# Sequence changes in a minibinder against an Ekhidna lipocalin-like protein

The target was a lipocalin-like domain-containing protein from Ekhidna.

Target sequence: MKKLYKMLMLAGVVFLSYSCSETSAPTPTQMAPGEWEVAEVFVNGQTQGSTDLFTRFILERDGSFVLEDENGIFFAGTWTASTSQLTLSAADGTVFDFTIIYQSYTKMQLLQAISNAGATLEIRYLLNNRFDNEDY

Starting binder sequence: MSDKYKSFLVDVEYDGEIKTYEVENDDSDSNVKSVKVKLSDDLYLDIDVVYSKKRDKPLFAEVFLEDKNKNLSQIQFVDGDKIKPQ

Backbone model:
Amino acid sequence: MKKLYKMLMLAGVVFLSYSCSETSAPTPTQMAPGEWEVAEVFVNGQTQGSTDLFTRFILERDGSFVLEDENGIFFAGTWTASTSQLTLSAADGTVFDFTIIYQSYTKMQLLQAISNAGATLEIRYLLNNRFDNEDY
Amino acid sequence: MSDKYKSFLVDVEYDGEIKTYEVENDDSDSNVKSVKVKLSDDLYLDIDVVYSKKRDKPLFAEVFLEDKNKNLSQIQFVDGDKIKPQ
Repeated sequence: MKKLYKMLMLAGVVFLSYSCSETSAPTPTQMAPGEWEVAEVFVNGQTQGSTDLFTRFILERDGSFVLEDENGIFFAGTWTASTSQLTLSAADGTVFDFTIIYQSYTKMQLLQAISNAGATLEIRYLLNNRFDNEDY
Repeated sequence: MSDKYKSFLVDVEYDGEIKTYEVENDDSDSNVKSVKVKLSDDLYLDIDVVYSKKRDKPLFAEVFLEDKNKNLSQIQFVDGDKIKPQ
């Protein structure tokens, strides 16, 4: 019995390591498309009420995006994604850089650091993908 | 329409016990149907099932552990080479 547990635990570790390999995992670009609703926002680790923060990230497979905030203001342009970064380049020249803390097909967590007058504001977005306009 | 994907049963083995949970397909416009199962005071199991409206069926699921600080760890991974848009 004890030897079987050790073999099962070893097999489990190997399986998890293989599943965490970038050669077997979905790429950031594969997972990014969707209609991402902001479920929760933390500012410097504390839950945020209503502000001028973003509420919806619409990322299309053609590389286009729409970014909405609480006031209904839209930004539109092109997106790119890497393992660590989601970049939204708006048509008006504004660039939004987000650190990808976590990414899957249905969940994404983004971190935005904003520096103002020597102070840093860290905003963490918890996103859920609706897949409402996906052609899977 | 509403009866075809009413729910799935998901068996969760935790601490040597198997419990069965029902993941309901509600009437929302979202193609992701979710259930969050409380494992302890500060630990949840999140189960997301992705549906295809085009194929009218479930495609795959993602399963996560979520702690009290909303940190996610994926228990089950989807092979990106096998997920392709239609």

All structures and binding effects described here came from computation rather than experiment.

## Trial 1: S30W and E62I

Binder loop residue S30, which lay against target R130, became tryptophan. E62 in strand 5, which hydrogen-bonded to the target's S104–T106 loop, became isoleucine. The variant was predicted to bind more tightly and became the parent sequence. W30 spread across target E37, N128, N129 and R130, whereas I62 only grazed the loop. The binder shifted, and its Q74 backbone gained a hydrogen bond to target Y102. Either change could have been responsible.

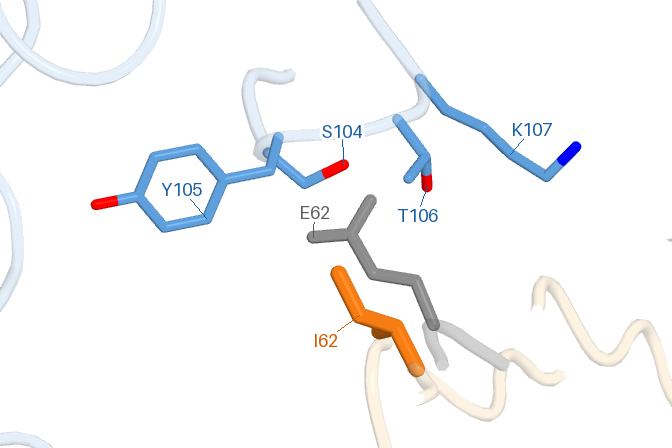
E62I beside target S104–K107, with the old side chain gray, the new one orange and target residues blue. Only one of the repeated predictions is pictured each time, with dashes for its possible hydrogen bonds; the text counts only contacts that most of the models share.

## Trial 2: W30S

Binder W30, which covered target E37 and N128–R130, reverted to serine. The change was predicted to be tolerated but was not adopted. S30 touched only R130, so the tryptophan's extra contacts apparently added little, pointing to E62I as the source of the earlier gain.

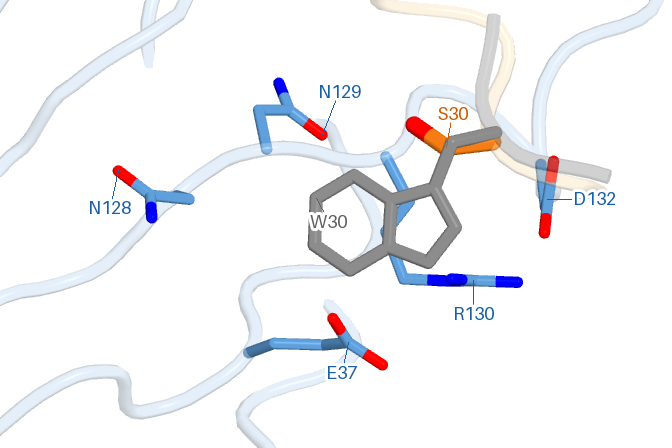
W30S near target E37, N128, N129 and R130.

## Trial 3: N71S and L72P

In binder strand 6, serine replaced N71, which brushed target R124, and proline replaced L72, which rested on target Y102 and K107. The modelled interface deteriorated sharply, and both were discarded. S71 hydrogen-bonded to target Q109 and P72 kept the leucine's partners, but binder N69 and Q74 lost their backbone hydrogen bonds to the target, and K70 left target F42. Proline may have distorted the strand, although its effect was not isolated.

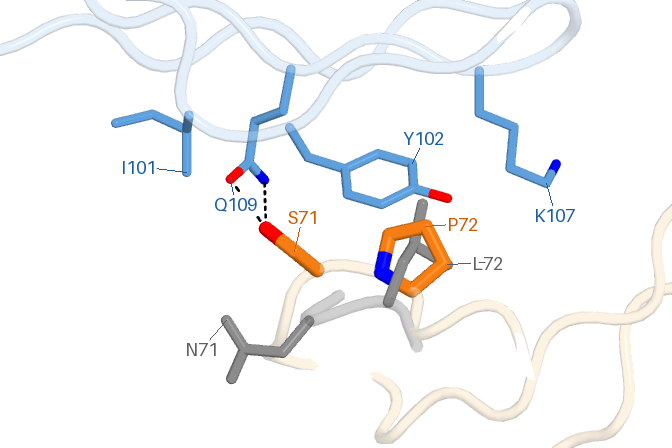
N71S and L72P near target Y102, K107 and Q109, with the old binder laid onto the new pose.

## Trial 4: D15E and L43W

Binder loop residue D15 became glutamate and L43 in strand 4 became tryptophan; neither had persistently touched the target. The pair was computed to be neutral and was not kept. The replacements also formed no lasting contacts, which probably explained the result.

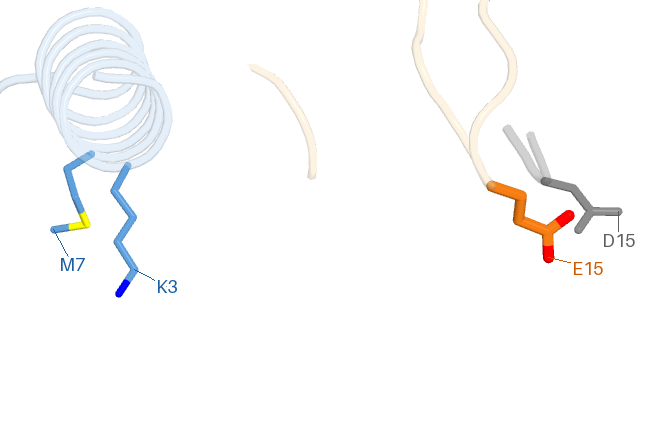
D15E with target K3 and M7.

## Trial 5: V50L

V50 in binder strand 4, which lay against target F131, was enlarged to leucine. Predicted binding was essentially unchanged, and valine stayed. L50 additionally reached target Y136 while binder V32 lost contact with target T106, perhaps an even exchange.

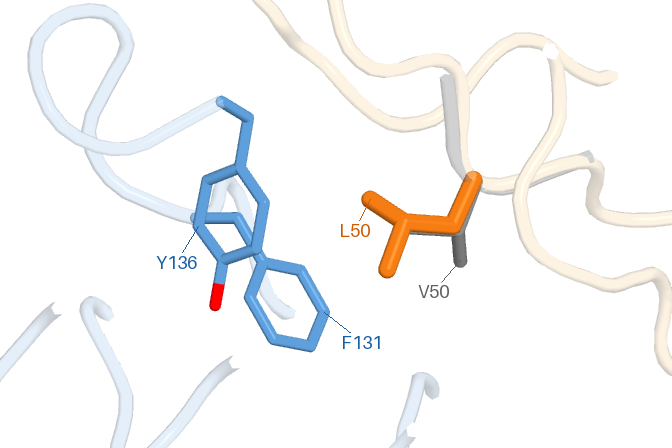
V50L beside target F131 and Y136, with the old binder superposed on the new pose.

## Trial 6: Y51H

Histidine replaced Y51, a binder loop residue with no stable target contact. The change was predicted to be advantageous and joined S30W and E62I in the parent sequence. H51 made no stable contact either, so the contacts did not explain the gain.

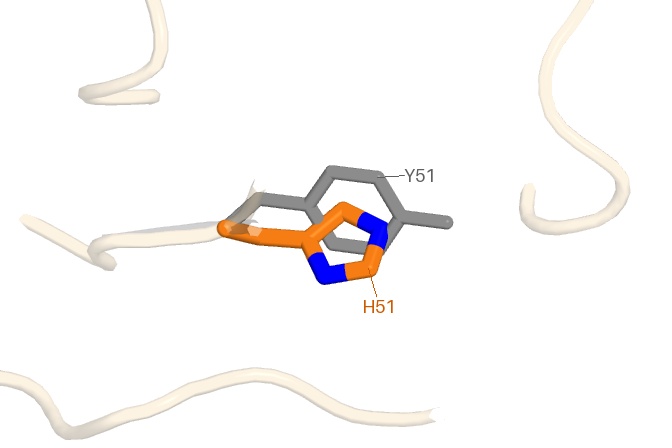
Y51H, with no target residue near enough to draw.

## Trial 7: D46K

D46 in binder strand 4, which formed a salt bridge with target K107, became lysine. This variant was expected to be a much weaker binder and was rejected. K46 sat against K107 and the binder shifted, consistent with repulsion between two positive charges.

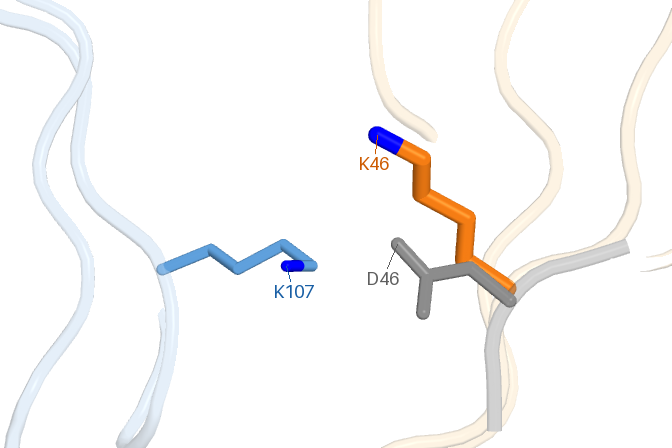
D46K beside target K107, with the old binder superposed on the new pose.

## Trial 8: D46A and F64Y

Alanine replaced binder D46, the partner of target K107, and tyrosine replaced F64 in strand 5, which contacted target Y102, S104 and K107. The pair was computed to be unfavorable and was dropped. Y64 added hydrogen bonds to target S104 and T106, but A46 made no lasting contact and binder Q74 lost its bond to Y102. The missing salt bridge was a plausible cause, though tyrosine could have contributed.

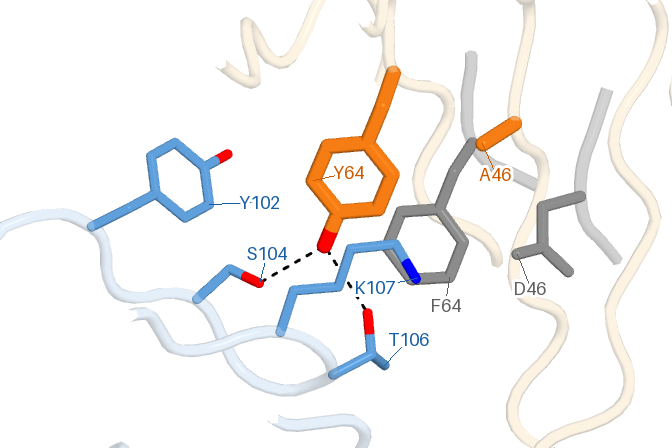
D46A and F64Y with target Y102, S104, T106 and K107.

## Trial 9: V32L and K54R

V32 in binder strand 3, which touched target T106 and F131, became leucine, and loop residue K54, which had no regular partner, became arginine. The changes were predicted to be tolerated but were not retained. L32 exchanged F131 for target N129 and a backbone hydrogen bond with R130, R54 reached target E134, and binder W30 lost N129. Gains and losses seemingly balanced.

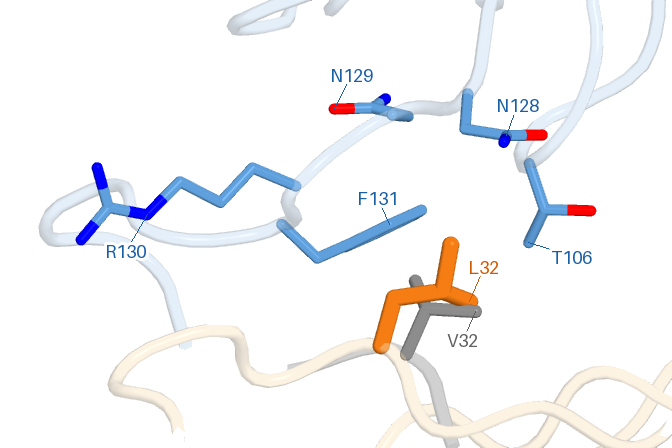
V32L among target T106 and N128–F131.

## Trial 10: I62E

Binder I62, which only skimmed target S104–T106, reverted to glutamate. The variant was predicted to bind far more weakly, so isoleucine stayed. E62 regained its hydrogen bonds, but the binder moved: its D29 lost a salt bridge to target R130, and its N31 lost hydrogen bonds to the backbone of target R130 and F131. Satisfying the glutamate apparently cost more valuable contacts elsewhere, and stripping water from its charge may have added a penalty.

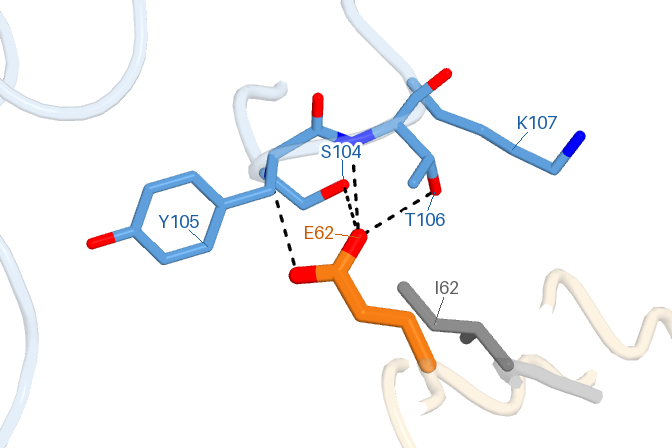
I62E beside target S104–K107.

## Trial 11: S28D and D56K

Binder loop residues S28 and D56, both without sustained target contacts, became aspartate and lysine, respectively. The pair was predicted to be damaging and was set aside. Neither replacement engaged the target, leaving the loss unexplained by contacts.

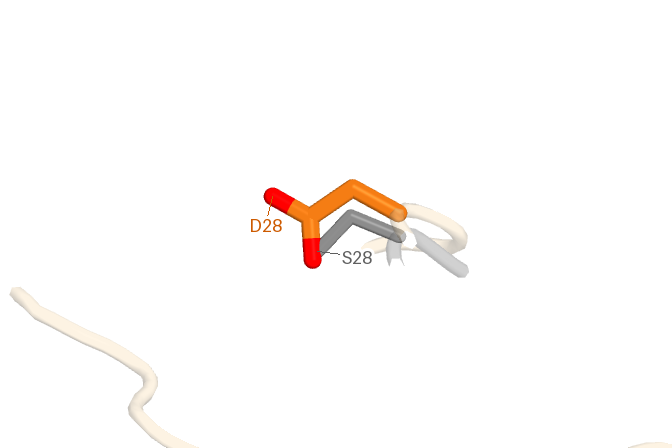
S28D, with no target residue near enough to draw.

## Trial 12: W30D and K70E

Aspartate replaced binder W30, which lay over target E37 and N128–R130, and glutamate replaced K70 in strand 6. That lysine had paired with target E40, rested on F42 and L126, and hydrogen-bonded through its backbone to Q109 and R124. The modelled interface deteriorated greatly, and neither change was kept. D30 and E70 formed salt bridges with target R130 and R124, respectively, but the E40 bridge and the backbone bonds to target R124 and Y102 disappeared. Because position 30 had tolerated serine, K70E was the likelier cause, though it was not tested alone.

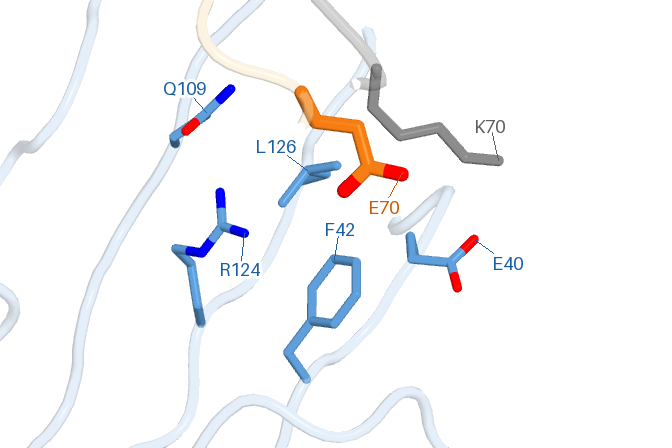
K70E with target E40, F42, Q109, R124 and L126.

## Trial 13: D29F

Binder loop residue D29, the salt-bridge partner of target R130, became phenylalanine. The change was computed to be highly unfavorable and was rejected. F29 scarcely reached R130, suggesting that little compensated for the lost charge pair.

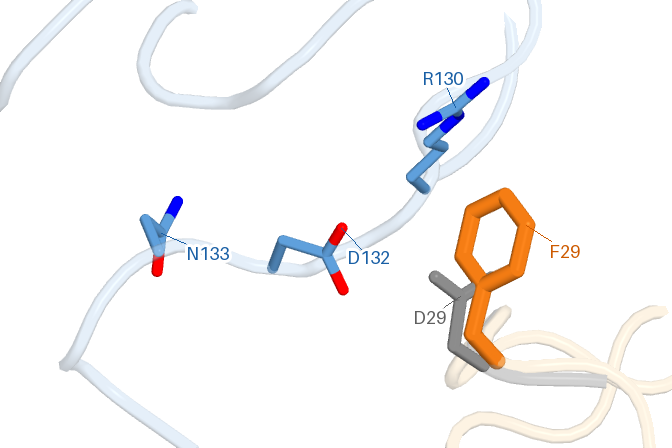
D29F near target R130, D132 and N133.

## Trial 14: F60L

F60 in binder strand 5, which contacted target Y105 and F131, became leucine. The variant was predicted to bind more weakly, and phenylalanine stayed. L60 merely grazed Y105, and binder Q74 lost its bond to target Y102. Leucine was probably too small to span both aromatic rings.

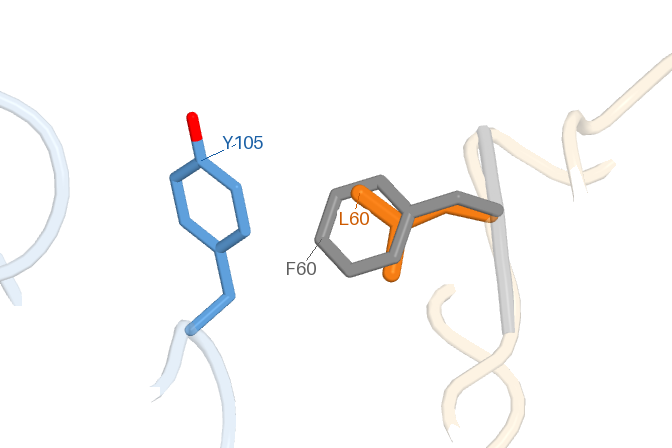
F60L beside target Y105, with the old binder superposed on the new pose.

## Trial 15: D29Y

Tyrosine replaced binder D29, which paired with target R130. The result was expected to be a weaker binder and was not adopted. Y29 lay against R130, which may have made the loss smaller than with phenylalanine, but neither ring could supply the negative charge.

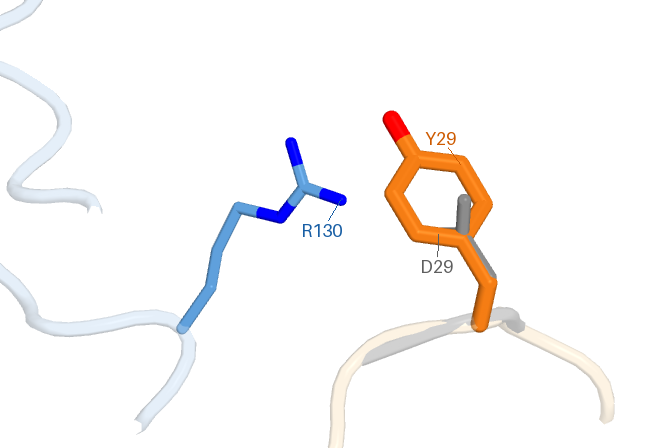
D29Y beside target R130, with the old binder superposed on the new pose.

## Trial 16: R55N

Binder loop residue R55, which leaned on target Y136, became asparagine. The change was predicted to be damaging and was discarded. N55 held no lasting contact, presumably because it was too short to reach the ring.

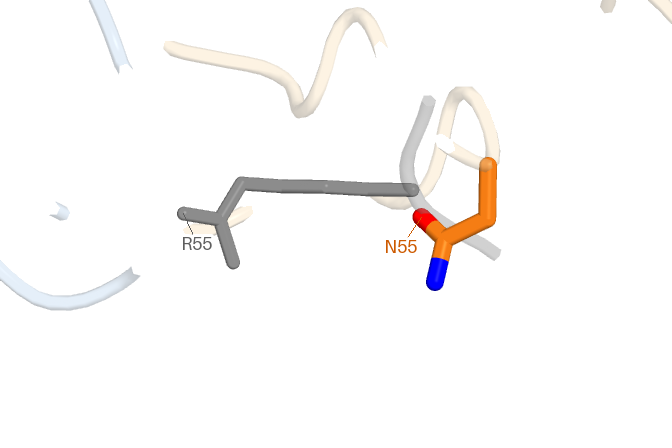
R55N, with the old binder superposed on the new pose and no target residue near enough to draw.

## The design carrying S30W, Y51H and E62I

The best design arose in trial 6. It was predicted to bind far more tightly than the starting binder, with a confidently modelled interface.

Final binder sequence: MSDKYKSFLVDVEYDGEIKTYEVENDDSDWNVKSVKVKLSDDLYLDIDVVHSKKRDKPLFAIVFLEDKNKNLSQIQFVDGDKIKPQ

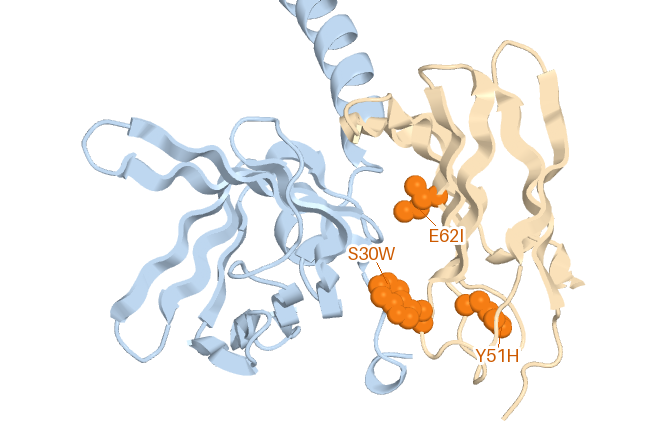
The whole final complex, with the target pale blue, the binder pale orange and the side chains changed by S30W, Y51H and E62I as orange spheres.

The predictions favored complementary charges: binder D29 facing target R130, D46 and D48 facing target K107, and probably K70 facing target E40. They also favored side chains large enough to cover the target's aromatic residues, with binder F60 on Y105 and F131 and binder R55 on Y136. Binder F64 and L72 covered target Y102 and K107, while backbone hydrogen bonds from binder N31, N69, K70 and Q74 appeared to hold the binder in place.

At binder position 62, a nonpolar isoleucine was preferred to a hydrogen-bonding glutamate. Histidine was favored at 51 for no evident reason, while 30, 32 and 50 allowed some variation. The predictions argued against removing or reversing the paired charges, shortening residues 55 or 60, and, less certainly, placing proline in strand 6.